# Designing an antibody against BolA-like protein 2

BolA-like protein 2 is a small protein involved in handling iron-sulfur clusters. The site considered here is mostly helical, with some neighbouring loops, and carries many charged side chains. The binder is an antibody Fv.

Target sequence: MELSADYLREKLRQDLEAEHVEVEDTTLNRCATSFRVLVVSAKFEGKPLLQRHRLVNECLAEELPHIHAFEQKTLTPEQWTRQRRE

Starting design: VH: QVQLVQSGAEVKKPGSSVKVSCKASGGNFSRSLTIWVRQAPGQGLEWMGRIRPVLDTLNYAQKFQGRVTITADKSTTTAYMELSSLRSEDTAVYYCARRGTEPGLLAIADWGQGTLVTVSS VL: DIQMTQSPSTLSASVGDRVTITCRASQSISDFLAWYQQKPGKAPKLLIYKTSTLQSGVPSRFSGSGSGTEFTLTISSLQPDDFATYYCQQTLSYPWTFGQGTKLEIK

The prefixes H: and L: mark the antibody's heavy and light chains, and residues without a prefix belong to the target. Numbering is sequential along each chain. Every effect described rests on a computed assessment of a predicted structure, so neither structures nor outcomes are measured.

## L:Ser93Asn and L:Tyr94Arg

In CDR-L3, L:Ser93 grazes target Arg13 and Gln14, while L:Tyr94 rests against Gln14. What do asparagine and arginine do here?

Predicted affinity rises, making this the best design so far. L:Asn93 hydrogen-bonds to Arg13, and L:Arg94 forms a salt bridge with Glu17 as H:Arg50 loses its own. Either new polar contact could explain the gain.

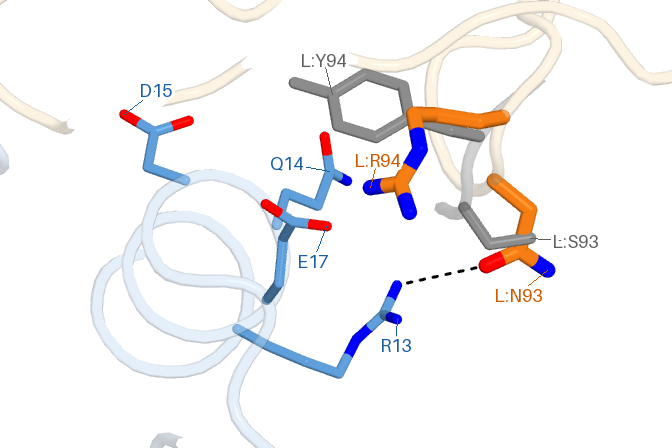
L:Ser93Asn and L:Tyr94Arg, with old side chains gray, new ones orange, and target Arg13, Gln14, Asp15 and Glu17 blue. Only one of the repeated predictions is pictured each time, with dashes for its possible hydrogen bonds; the discussion ignores those that don't recur across predictions.

## H:Asn59Asp and L:Leu92Met

H:Asn59 in CDR-H2 hydrogen-bonds to Glu17. L:Leu92 in CDR-L3 lies against Glu10, and its backbone bonds to Arg13 and Gln14. How do aspartate and methionine compare?

The variant's predicted affinity falls, and it is dropped. H:Asp59 puts a negative charge beside Glu17, while L:Met92 keeps the backbone bonds but loses the Glu10 contact. Repulsion and poorer packing may both contribute.

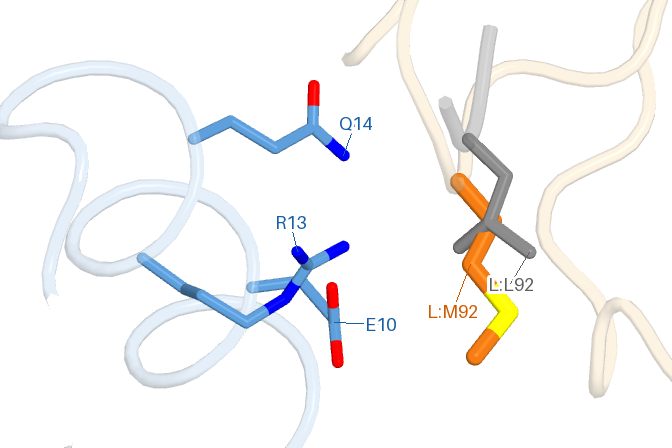
L:Leu92Met beside target Glu10, Arg13 and Gln14.

## H:Asp56Gln and H:Arg99Tyr

The backbone of H:Asp56 in CDR-H2 bonds to Lys43. H:Arg99 in CDR-H3 pairs with Asp15 but sits near the positive Lys11. What if both become neutral?

Predicted affinity falls sharply, so neither mutation stays. The antibody can no longer be placed reliably on the target, leaving its contacts unknown. Loss of the Asp15 salt bridge is a plausible cause.

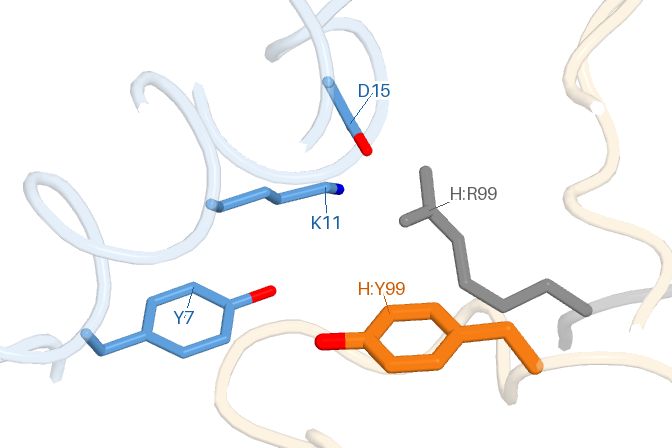
H:Arg99Tyr with target Tyr7, Lys11 and Asp15.

## H:Glu102Asn and H:Gly104Thr

Within CDR-H3, H:Glu102 just reaches Glu62, and the backbone of H:Gly104 bonds to Tyr7. How does the loop respond to asparagine and threonine?

A large fall in predicted affinity rules the pair out. Again, the modelled complex is too uncertain to read. Glycine allows backbone shapes that threonine disfavors, so the loop may be distorted.

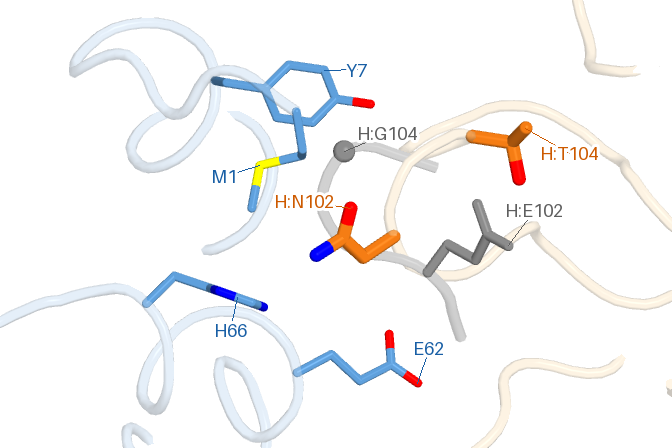
H:Glu102Asn and H:Gly104Thr with target Met1, Tyr7, Glu62 and His66.

## H:Arg52Lys and H:Leu106Met

H:Arg52 in CDR-H2 forms a salt bridge with Asp15 and bonds to the backbone of Glu58. H:Leu106 in CDR-H3 leans on Tyr7. What follows from two conservative swaps?

Predicted affinity rises sharply, and both are carried forward. H:Lys52 keeps the salt bridge and packs against Asp15, though it lies near Lys11. H:Met106 spans Tyr7, Glu10 and Lys11, suggesting that its flexible, unbranched chain fits this helix better. The two contributions cannot be separated here.

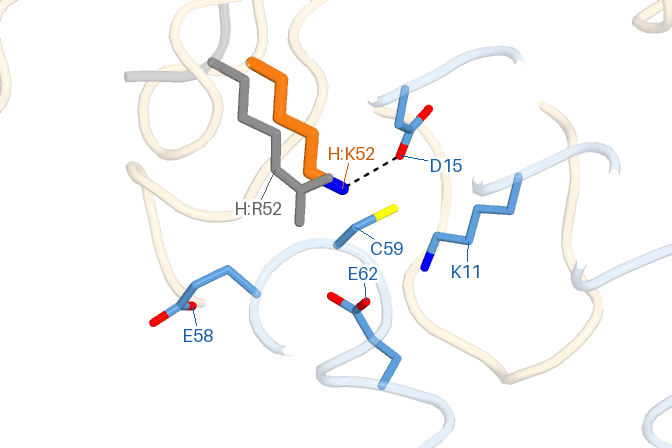
H:Arg52Lys among target Lys11, Asp15, Glu58, Cys59 and Glu62.

## H:Arg31Gln and H:Leu105Phe

H:Arg31 in CDR-H1 makes a salt bridge with Glu58 and rests on Ala61, while H:Leu105 in CDR-H3 skims Tyr7. What happens with glutamine and phenylalanine?

The result is a steep fall in predicted affinity, and the variant is discarded. H:Gln31 only brushes the target, and H:Phe105 finds no lasting contact. The missing salt bridge probably matters, and new light-chain contacts with Tyr7 do not compensate.

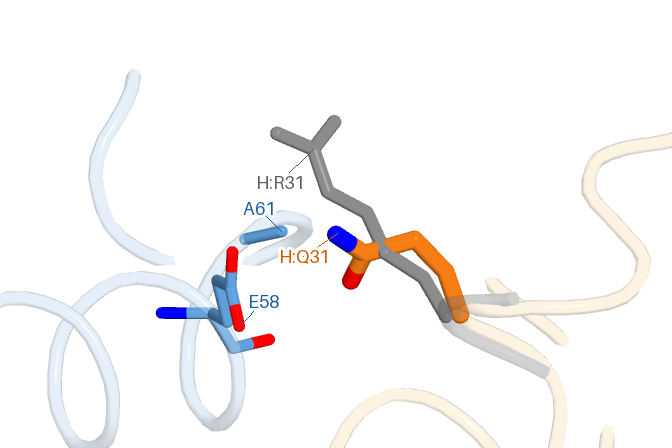
H:Arg31Gln beside target Glu58 and Ala61.

## H:Arg31Asn and L:Asn93Ser

H:Arg31 pairs with Glu58, and L:Asn93 hydrogen-bonds to Arg13. What if the first becomes asparagine and the second returns to serine?

Predicted affinity falls a long way, leaving the best design so far unchanged. H:Asn31 bonds to the Glu58 backbone but offers no charge, and L:Ser93 loses the Arg13 bond. Both losses could contribute.

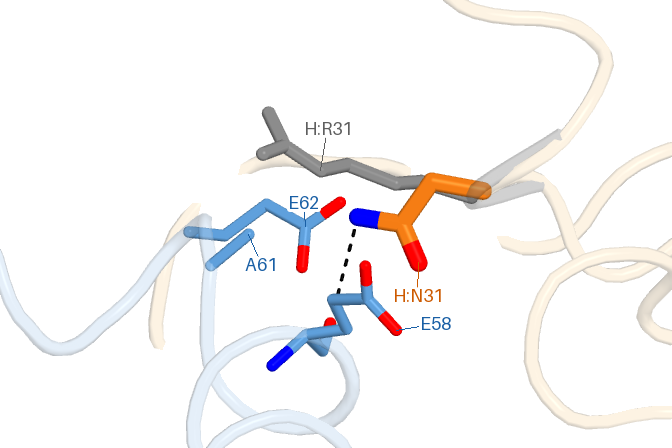
H:Arg31Asn with target Glu58, Ala61 and Glu62.

## H:Arg31Asn and H:Gly104Phe

H:Arg31 contacts Glu58 and Ala61, while H:Gly104 meets Tyr7 through a backbone bond. How does the same asparagine fare alongside an aromatic ring in CDR-H3?

This pair is also set aside, as predicted affinity falls steeply. H:Phe104 keeps the backbone bond and adds packing against Leu3 and Tyr7, but H:Asn31 again bonds only to the Glu58 backbone. All three variants lacking H:Arg31 fare badly, which implicates its salt bridge, although none changes it alone.

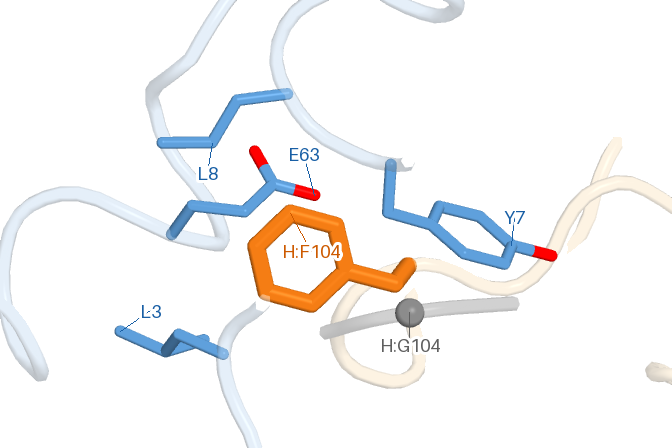
H:Gly104Phe with target Leu3, Tyr7, Leu8 and Glu63.

## H:Met106Ser

H:Met106 lies across Tyr7, Glu10 and Lys11. What does a small polar side chain do in its place?

Predicted affinity falls, so methionine stays. Serine scarcely reaches Tyr7, and H:Arg99 also stops packing against Lys11. This single mutation suggests that the position benefits from a long nonpolar chain covering the helix surface.

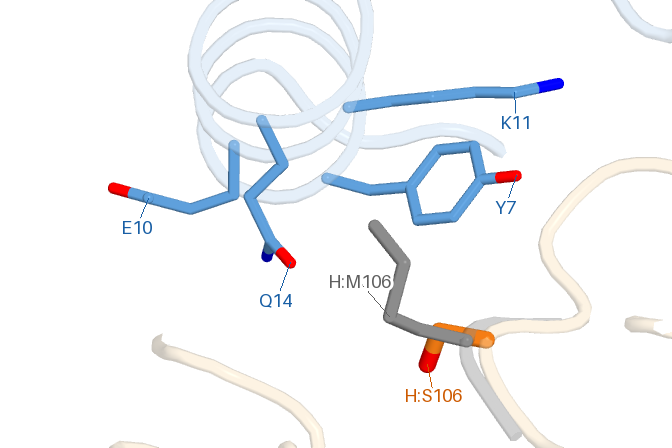
H:Met106Ser beside target Tyr7, Glu10, Lys11 and Gln14.

## H:Leu33Ala

H:Leu33 in CDR-H1 has no persistent contact with the target. Does shortening it matter?

It does: predicted affinity falls, and leucine is retained. Alanine makes no lasting contact either, but others shift. H:Arg50 trades its bond to the Gln14 backbone for a salt bridge with Asp15, H:Thr57 loses its bond to the Asp15 backbone, and H:Thr101 leaves Glu62. Leucine may brace the surrounding loops.

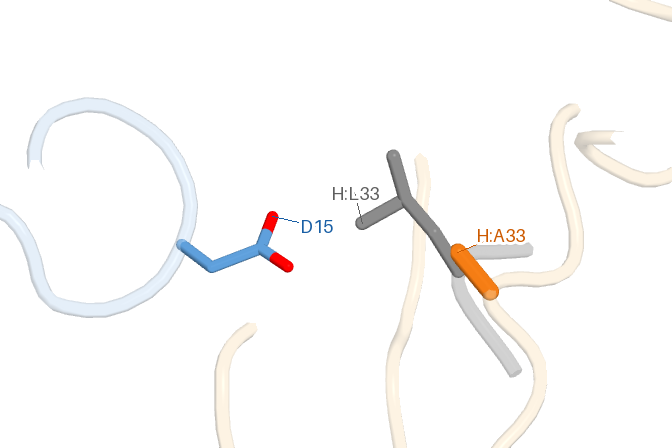
H:Leu33Ala with target Asp15.

## L:Arg94Tyr

In the best design so far, L:Arg94 now hydrogen-bonds to the backbone of Gln14. What comes of restoring the original tyrosine?

Predicted affinity rises, and the reversion is kept. L:Tyr94 packs against Gln14, H:Lys52 gains a bond to the Cys59 backbone, and H:Pro103 reaches Leu3, although H:Asn59 releases Glu17. The ring seems to suit Gln14 better in this setting. The first variant's gain may therefore have come from L:Asn93, though the design has changed since.

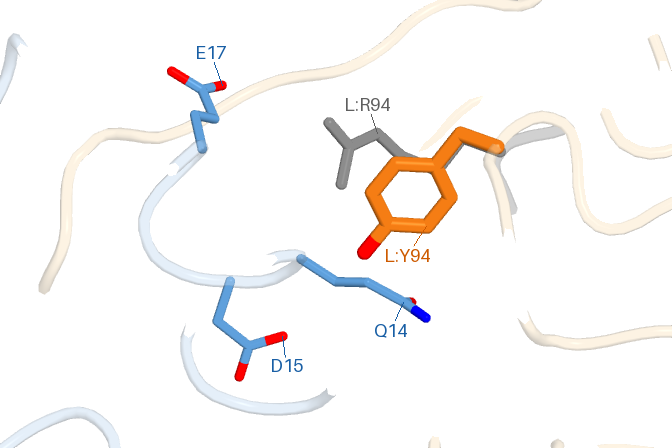
L:Arg94Tyr beside target Gln14, Asp15 and Glu17.

## H:Thr57Ile and H:Thr101Ser

H:Thr57 in CDR-H2 bonds to the Asp15 backbone and touches Glu17 and Lys43. H:Thr101 in CDR-H3 rests on Glu62. How do isoleucine and serine perform?

With these two, predicted affinity falls, and both threonines remain. H:Ser101 still meets Glu62. H:Ile57 packs against Asp15, Glu17 and Lys43 but lacks a hydroxyl for hydrogen bonding, and H:Lys52 loses its Cys59 bond. Extra nonpolar contact apparently does not repay those losses.

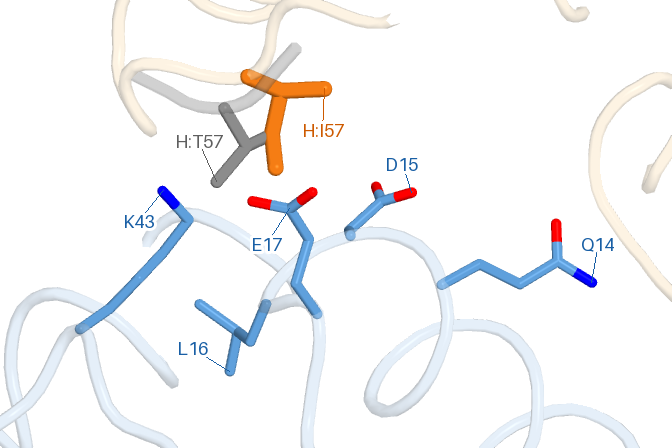
H:Thr57Ile among target Gln14, Asp15, Leu16, Glu17 and Lys43.

## H:Val54Tyr and H:Leu55Trp

In CDR-H2, H:Val54 touches Glu58, and H:Leu55 nestles among target Asp15, Leu16, Leu55 and Cys59. What is the effect of two large aromatics?

Predicted affinity falls sharply, and the pair is dropped. The rings touch the same target residues as before, while H:Arg31 shifts its packing from Ala61 to Glu58 and H:Lys52 no longer packs against Asp15. The added bulk may unsettle these neighbours.

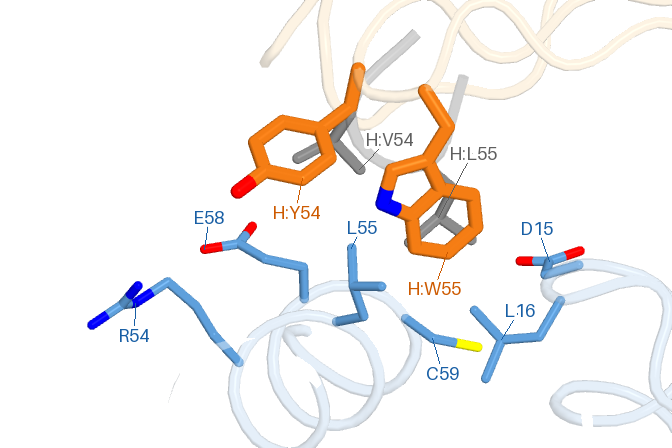
H:Val54Tyr and H:Leu55Trp with target Asp15, Leu16, Leu55, Glu58 and Cys59.

## H:Gly104Ile and L:Leu92Phe

H:Gly104 now only grazes Tyr7. L:Leu92 lies against Glu10, with backbone bonds to Arg13 and Gln14. What do larger hydrophobic residues bring?

They bring a fall in predicted affinity and are not kept. H:Ile104 gains packing and a backbone bond with Tyr7, and L:Phe92 preserves leucine's contacts, so the local contacts do not explain the result. Losses elsewhere might, as H:Lys52 releases Cys59 and H:Pro103 leaves Leu3.

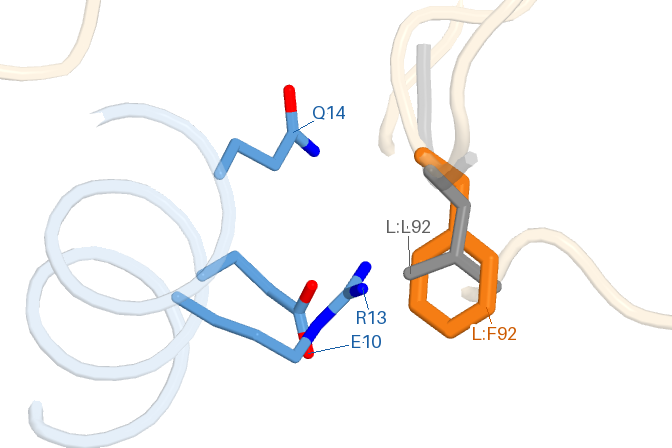
L:Leu92Phe beside target Glu10, Arg13 and Gln14.

## H:Asp56Glu and H:Leu58Ala

These CDR-H2 residues hydrogen-bond through their backbones, H:Asp56 to Lys43 and H:Leu58 to Glu17. What happens when their side chains change?

Predicted affinity falls, so neither mutation is adopted. Both backbone bonds disappear, and H:Thr57 between them loses its contacts with Asp15 and Glu17. One or both original side chains probably help hold this stretch in position.

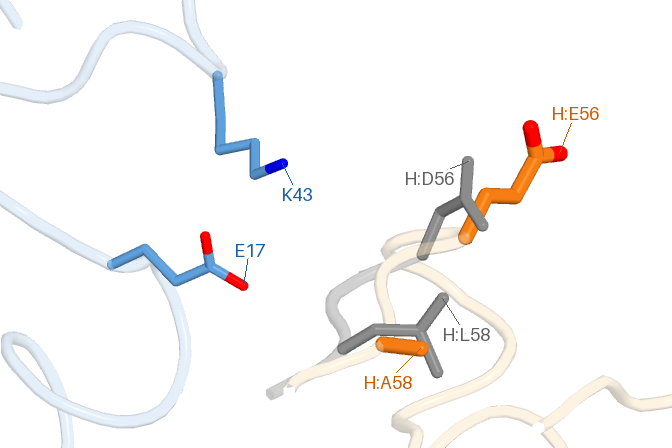
H:Asp56Glu and H:Leu58Ala with target Glu17 and Lys43.

## The final design and what the target wants

The best design overall carries H:Arg52Lys, H:Leu106Met and L:Ser93Asn. Its predicted affinity is far above that of the starting design, and its interface is modelled with confidence.

Final design: VH: QVQLVQSGAEVKKPGSSVKVSCKASGGNFSRSLTIWVRQAPGQGLEWMGRIKPVLDTLNYAQKFQGRVTITADKSTTTAYMELSSLRSEDTAVYYCARRGTEPGLMAIADWGQGTLVTVSS VL: DIQMTQSPSTLSASVGDRVTITCRASQSISDFLAWYQQKPGKAPKLLIYKTSTLQSGVPSRFSGSGSGTEFTLTISSLQPDDFATYYCQQTLNYPWTFGQGTKLEIK

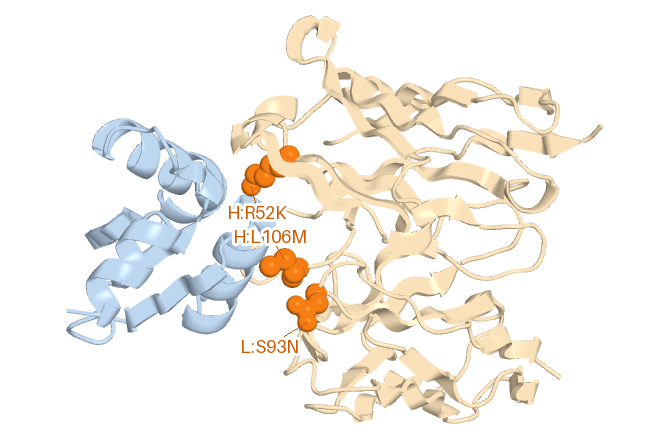
The whole final complex, with the target pale blue, the binder pale orange and side chains that differ from the start as orange spheres.

The predictions favor positive side chains facing the target's acids: H:Arg31 at Glu58, and H:Lys52 and H:Arg99 at Asp15. They favor a long, flexible nonpolar residue, H:Met106, across Tyr7, Glu10 and Lys11, and modestly sized aliphatics, H:Val54 and H:Leu55, around Glu58 and Cys59. The ring of L:Tyr94 suits Gln14, while L:Asn93 and H:Thr57 supply hydrogen bonds to Arg13 and the Asp15 backbone.

They argue against neutralizing those positive residues, placing an acid beside Glu17, or crowding CDR-H2 with aromatics. They also favor preserving L:Leu92 and the residues that may shape the loops: H:Leu33, H:Asp56, H:Leu58 and H:Gly104. The predicted preferences are clearest for H:Leu33, H:Met106 and L:Tyr94, whose positions are tested by single mutations. The rest are inferred from pairs.